A nanobody against a peptide ABC transporter substrate-binding protein

The starting design was a nanobody of 119 residues, modelled with its three binding loops against a peptide ABC transporter substrate-binding protein from Gammaproteobacteria, or possibly one domain of it. Every structure here was predicted, and each judgement of binding was computed from those structures rather than measured.

Target sequence: MRMRESDWKVFKRIRALALERFSQRILDECREICMKQTSSAHERYLELFRLIHERDKLIAAAFDRFSRSSAYMSLRLIRSMNLLTDAEVAELSAEAQEVTDPEG

Starting nanobody, numbered sequentially along the chain: QVQLAETGGGLVQPGGARTLSCAASESILSFSVIGWYRQAPGKPRELVAEIFRYGYTIYGDSLKGRFTISRDNAANTVNLQMNNLAPEDTALYYCNANPAENDDGDDYWGQGTQVTVSS

The site centred on a target loop running from Asp64 to Ser67, with a helix on either side. In the binder's CDR1, Ser32 hydrogen-bonded to the backbone of target Asp64, and Val33 lay against Arg65. In CDR2, Glu50 formed a salt bridge with that arginine, Phe52 rested on Ala60 and Asp64, and Tyr56 on Lys57 and Ala60. CDR3 followed the target from Phe66 to Ser69, mostly through polar contacts. Each step below made one mutation in the running best of the binder.

After Gly105Ile in CDR3, the binder was predicted to bind more loosely. The glycine had made a backbone-to-backbone hydrogen bond with target Arg68, whereas the variant could not be placed with confidence. A branched side chain may obstruct so close an approach of two main chains.

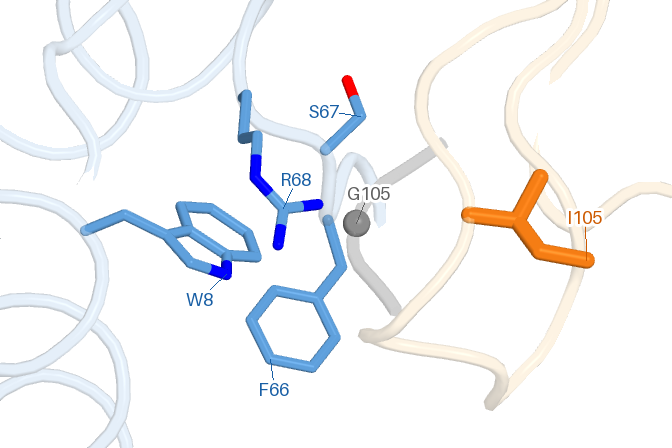
Gly105Ile near target Trp8, Phe66, Ser67 and Arg68, with the old side chain gray, the new one orange and target residues blue. Each close-up shows one of several predicted models, with close polar atoms joined by dashes; the text counts only contacts that most of the models share.

The binder with Tyr54Arg in CDR2 outbound the running best in the prediction. The tyrosine had no stable partner. The arginine lay against target Asp56, Ala60 and Asp64 and formed salt bridges with both aspartates, while binder Val33 also gained contact with Asp64. A long, positive side chain apparently suited this acidic patch, and the mutation was carried forward.

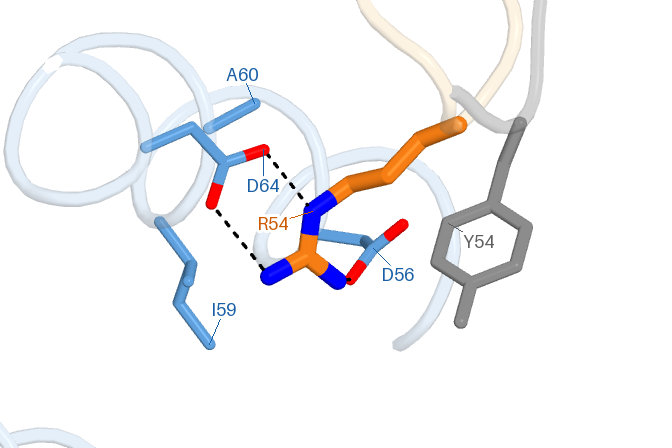
Tyr54Arg with target Asp56, Ile59, Ala60 and Asp64.

Given Ser32Arg in CDR1, the binder was expected to bind worse. The serine had touched target Asp64 and bonded to its backbone, but the arginine lay against Phe66 instead. Despite some new contacts nearby, binder Asn98 and Asn102 lost their hydrogen bonds to Ser67 and the Phe66 backbone. The large side chain probably crowded the target loop, so Ser32 stayed.

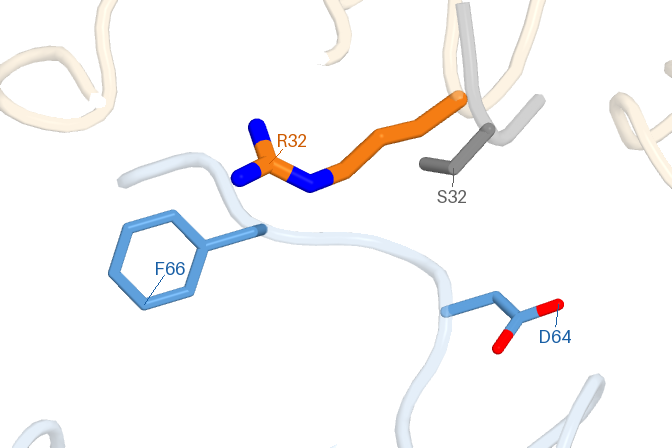
Ser32Arg with target Asp64 and Phe66.

Asp103Glu in CDR3 had a neutral influence on predicted binding. Both residues bonded to target Lys12 through their backbone, and the longer glutamate added a salt bridge with it. Exposed ion pairs often yield little because they compete with water, which may be the case here. The mutation was not kept.

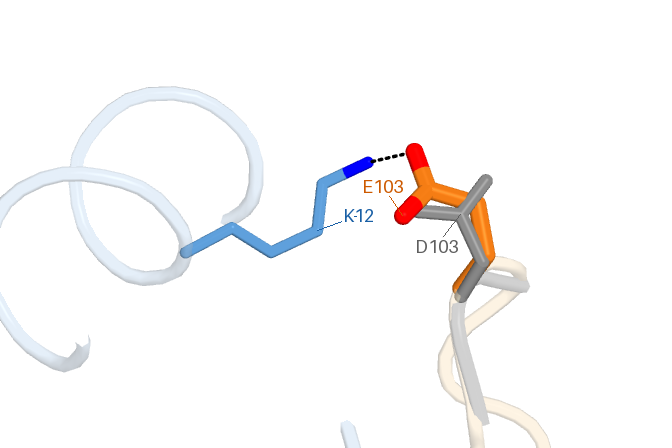
Asp103Glu with target Lys12.

The computed verdict on Asp107His in CDR3 was greatly reduced binding. The aspartate had rested on target Ser67 and hydrogen-bonded to Ser69, and no reliable arrangement emerged with histidine. A compact carboxylate is a good partner for serine, and a larger, mostly neutral ring may be a poor substitute.

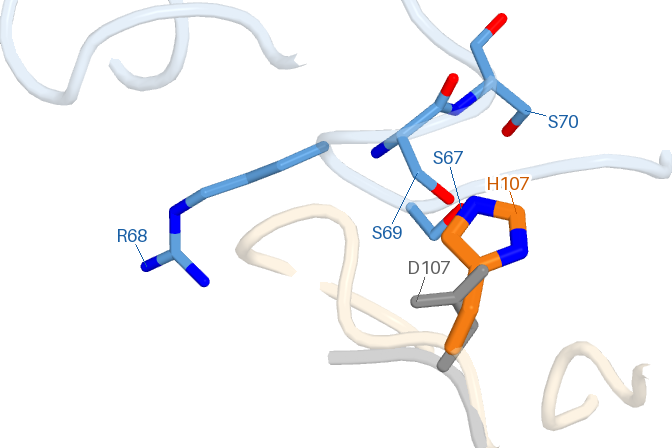
Asp107His laid onto the earlier design's pose, with target Ser67, Arg68, Ser69 and Ser70.

After Tyr56Met in CDR2, modelled binding was looser. Methionine still covered target Lys57 and Ala60, but it gave up the packing and hydrogen bond that tyrosine now made with Asp56. Binder Arg54 also stopped packing against Asp64. Hydrophobic bulk alone seemed insufficient where tyrosine offered both a ring and a hydroxyl.

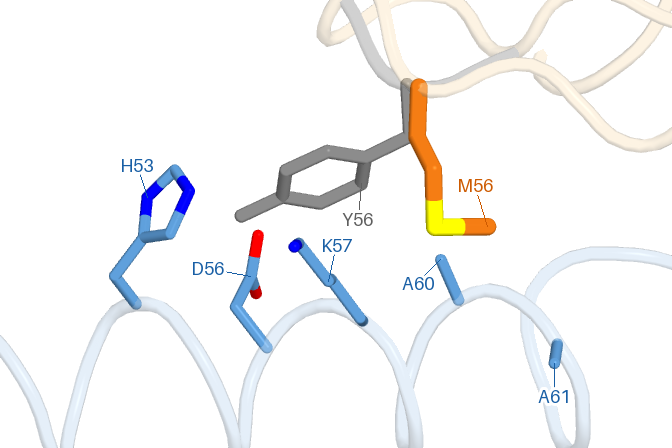
Tyr56Met with target Asp56, Lys57 and Ala60.

The binder with Asp106Lys in CDR3 roughly matched the running best in the prediction. The aspartate had formed salt bridges with target Arg2 and Arg68, while the lysine found no lasting partner. Tolerance of a charge reversal suggested that these bridges contributed little. With no gain, Asp106 remained.

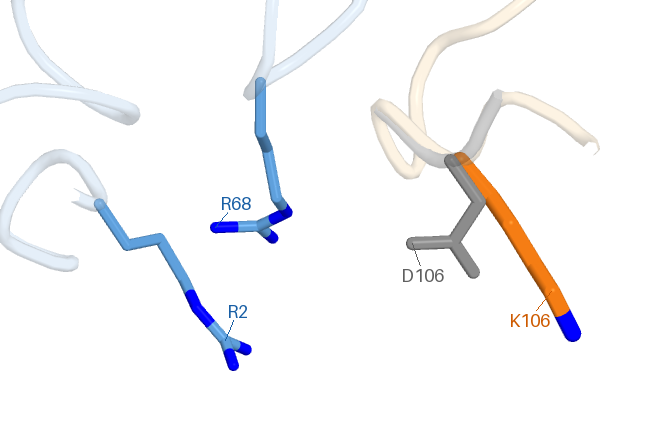
Asp106Lys with target Arg2 and Arg68.

Given Asp104Asn, the binder was expected to bind much as before. This CDR3 residue bonded to target Arg68 through its backbone, and asparagine did the same, so the side-chain charge was probably dispensable. The running best was unchanged.

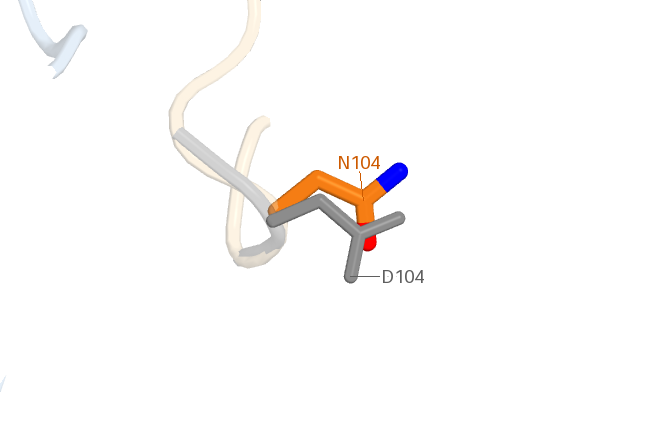
Asp104Asn, with no target residue close enough to be drawn.

Asn98His in CDR3 favored binding in the prediction. Histidine preserved the hydrogen bond to target Ser67 and also lay against Arg65. Binder Asn102 gained packing on Phe66 and the Asp103 backbone bonded to Trp8, although Asp106 lost its bridge to Arg68. The ring plausibly added contact surface without sacrificing the polar role, and His98 joined Arg54 in the running best.

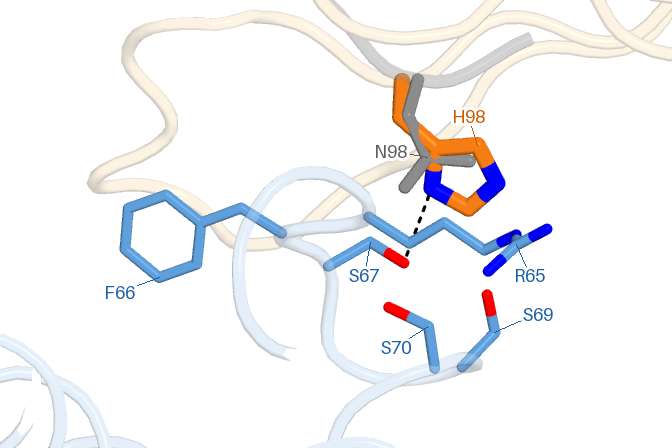
Asn98His with target Arg65, Phe66, Ser67, Ser69 and Ser70.

The computed verdict on Asn102Trp in CDR3 was reduced binding. Asparagine had touched target Phe66 and bonded to its backbone, but tryptophan made no consistent contact. Neighbouring binder Asp103 lost its bond to Trp8 and a salt bridge it had by then formed with Lys12, though Asp106 regained Arg68. The large ring apparently could not replace a small, well-placed amide.

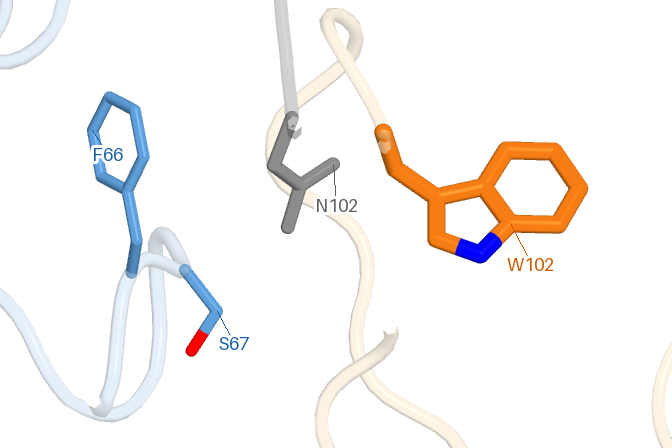
Asn102Trp with target Phe66 and Ser67.

After Pro99Ile in CDR3, the binder was predicted to bind far more loosely. Either residue only grazed target Phe66, so direct contact did not explain the drop. Binder Asp106 recovered its bridge to Arg68, but His98 lost its bond to Ser67 and Asn102 lost its hold on Phe66. Proline restricts the backbone and may have held those neighbours in position.

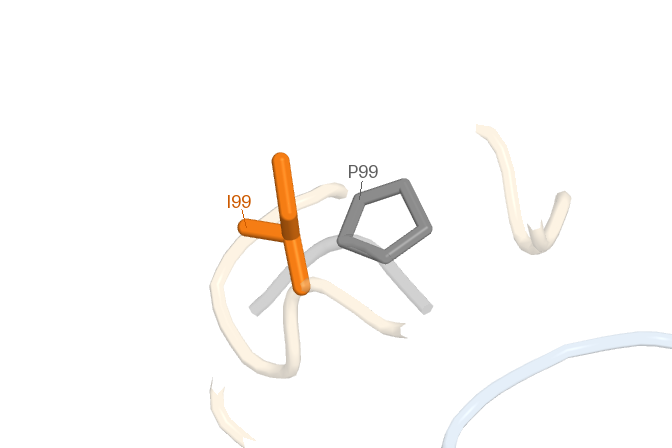
Pro99Ile, with no target residue close enough to be drawn.

The binder with Phe52His in CDR2 fell far short of the running best in the prediction. Histidine kept the contacts with target Ala60 and Asp64 and added a hydrogen bond to the latter. However, binder Arg54 lost its bridge to Asp64, His98 switched its bond from Ser67 to the Phe66 backbone, and Asn102 lost its own bond there. The smaller, polar ring may have supported the surrounding contacts less well than phenylalanine.

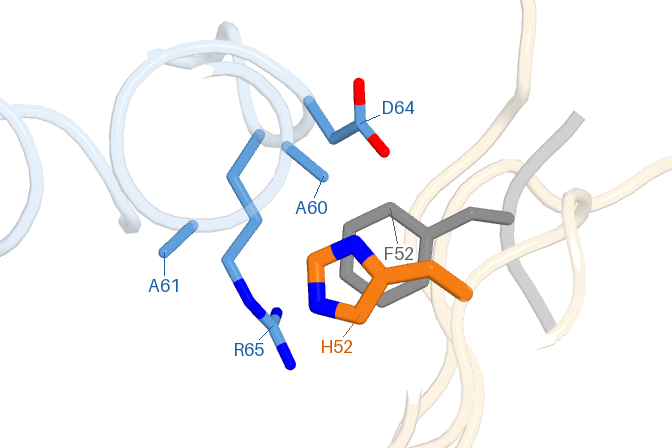
Phe52His with target Ala60, Ala61, Asp64 and Arg65.

Given Phe52Ile, the binder was expected to bind much worse. Isoleucine touched target Ala60 but not Asp64. Binder Arg53 formed bridges to Asp56 and Asp64, while Arg54 lost its bridge to Asp64 and Tyr56 left Ala60. Taken with the histidine result, this suggested that the position needed a ring that was both flat and nonpolar. Phe52 stayed.

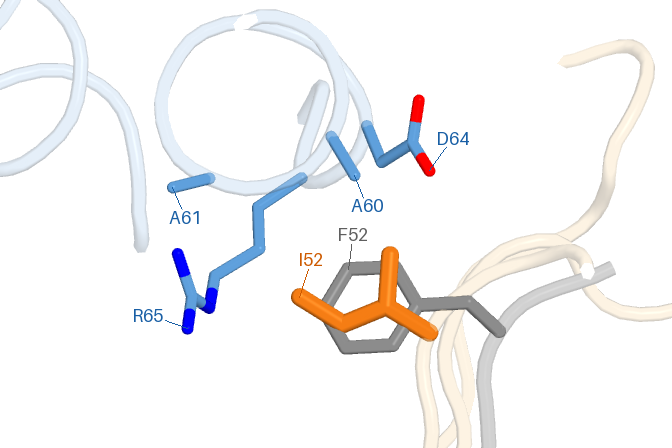
Phe52Ile with target Ala60, Ala61, Asp64 and Arg65.

Asp107His, now tried with His98 present, strongly disfavored predicted binding. This time the histidine rested on target Ser67 and Ser69 and kept the hydrogen bond to Ser69, so the contacts did not account for the loss. Both attempts pointed to the aspartate's charge or small size as important.

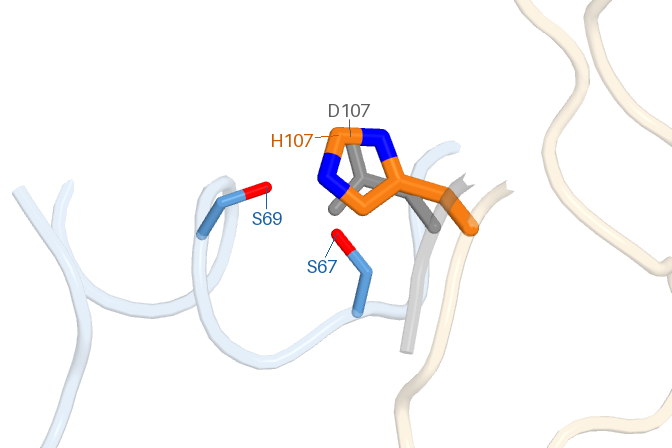
Asp107His with target Ser67 and Ser69.

The computed verdict on Gly105His was reduced binding. Histidine packed against target Trp8 and Phe66, but the backbone bond to Arg68 disappeared. Although binder His98 gained a bond to Ser70, Asn102 lost Phe66 and Asp103 lost Trp8. The added side chain seemed to take its place at the expense of the rest of CDR3.

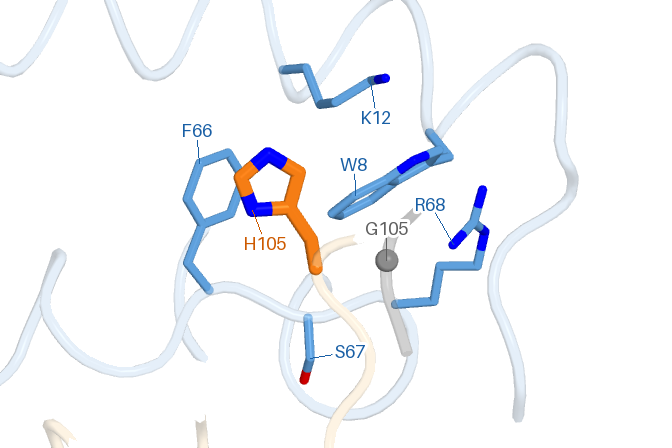
Gly105His with target Trp8, Lys12, Phe66, Ser67 and Arg68.

After Glu50Lys in CDR2, predicted binding was far looser. Glutamate had formed a salt bridge with target Arg65, and the lysine variant had no dependable placement. Setting one positive charge against another was the likely cause. Unlike the pairing at binder position 106, this one appeared essential.

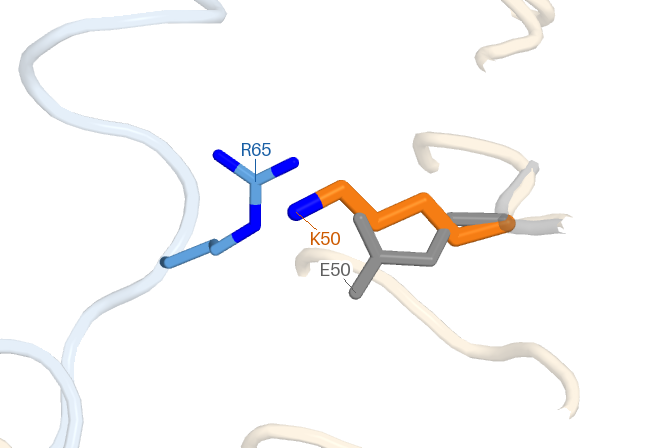
Glu50Lys laid onto the earlier design's pose, with target Arg65.

The binder with Asn102Asp underperformed the running best in the prediction. Aspartate only brushed target Phe66 and made no bond to its backbone, and binder Asp103 lost its links to Trp8 and Lys12. Aspartate resembles asparagine in shape but cannot donate a side-chain hydrogen bond. With the tryptophan result, this suggested a need for a small donor.

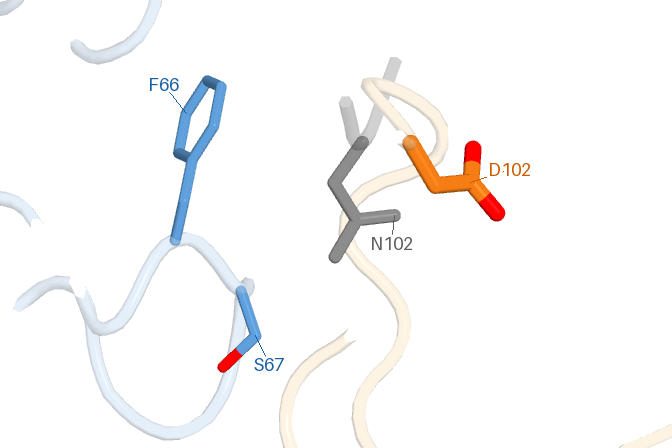
Asn102Asp with target Phe66 and Ser67.

Given Ser32Gly, the binder was expected to bind better. Glycine gave up the hydrogen bond to the backbone of target Asp64 and scarcely touched that residue, while binder Asp106 regained its bridge to Arg68. These contacts did not readily explain the gain. Less bulk may have let the loops settle together, which would also fit the loss with arginine here. The mutation was kept.

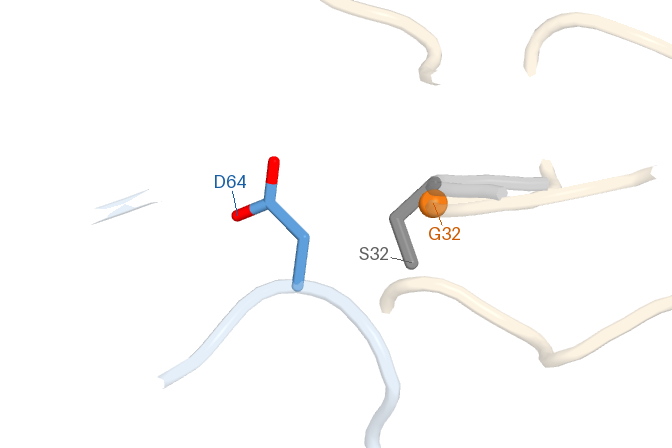
Ser32Gly with target Asp64.

Gly105Arg strongly disfavored modelled binding. The arginine only skimmed target Phe66, Ser67 and Arg68, and the backbone bond to Arg68 was lost. Binder Pro99 and Asp104 took up bonds to Phe66 and Lys12 as Asn102 and Asp103 lost theirs. Isoleucine, histidine and arginine had all fared worse than glycine, suggesting little room for a side chain or a need for glycine's backbone freedom.

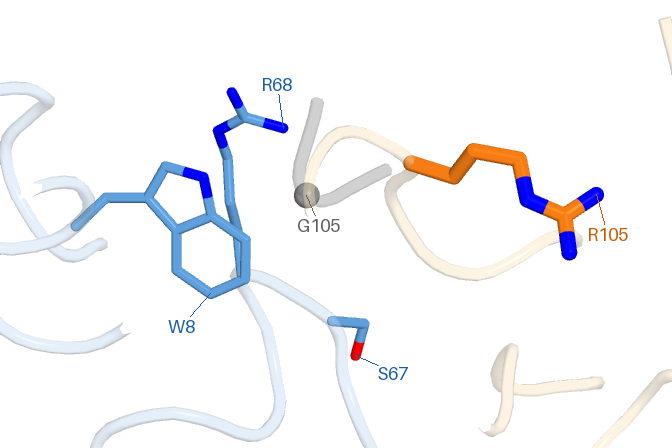
Gly105Arg with target Trp8, Ser67 and Arg68.

The best design overall carried Ser32Gly/Tyr54Arg/Asn98His. It was predicted to bind far better than the start, with a confidently modelled interface.

Final sequence: QVQLAETGGGLVQPGGARTLSCAASESILSFGVIGWYRQAPGKPRELVAEIFRRGYTIYGDSLKGRFTISRDNAANTVNLQMNNLAPEDTALYYCNAHPAENDDGDDYWGQGTQVTVSS

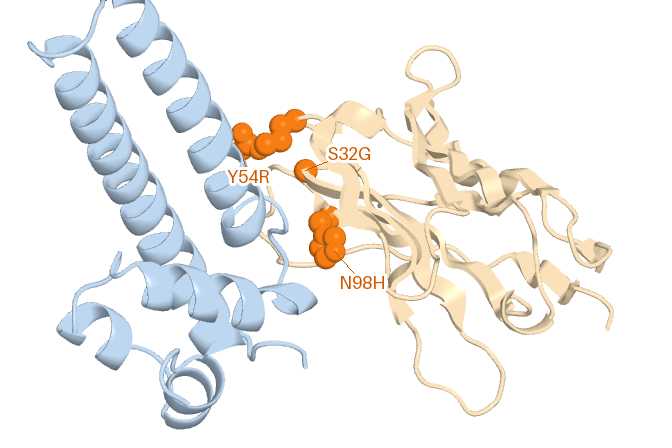
The whole final complex, with the target pale blue, the binder pale orange and the side chains that differ from the start as orange spheres.

On the CDR2 side, the predictions favored matching the target's charges, with binder Arg54 between target Asp56 and Asp64 and binder Glu50 against Arg65. They also favored aromatic cover over target Ala60, from the nonpolar ring of Phe52 and from Tyr56, which could bond to Asp56. In CDR1, position 32 did best with no side chain.

Along target Phe66 to Ser69, the predictions favored a precise polar fit from CDR3: a hydrogen-bonding ring at 98, a small amide at 102 and an aspartate at 107, with Pro99 and Gly105 probably preserving the loop's shape. Positions 103, 104 and 106 tolerated the substitutions tried. The changes to avoid were bulk at 32, 102 or 105, an acid at 102, a positive charge at 50, and replacement of Phe52, Tyr56, Pro99 or Asp107.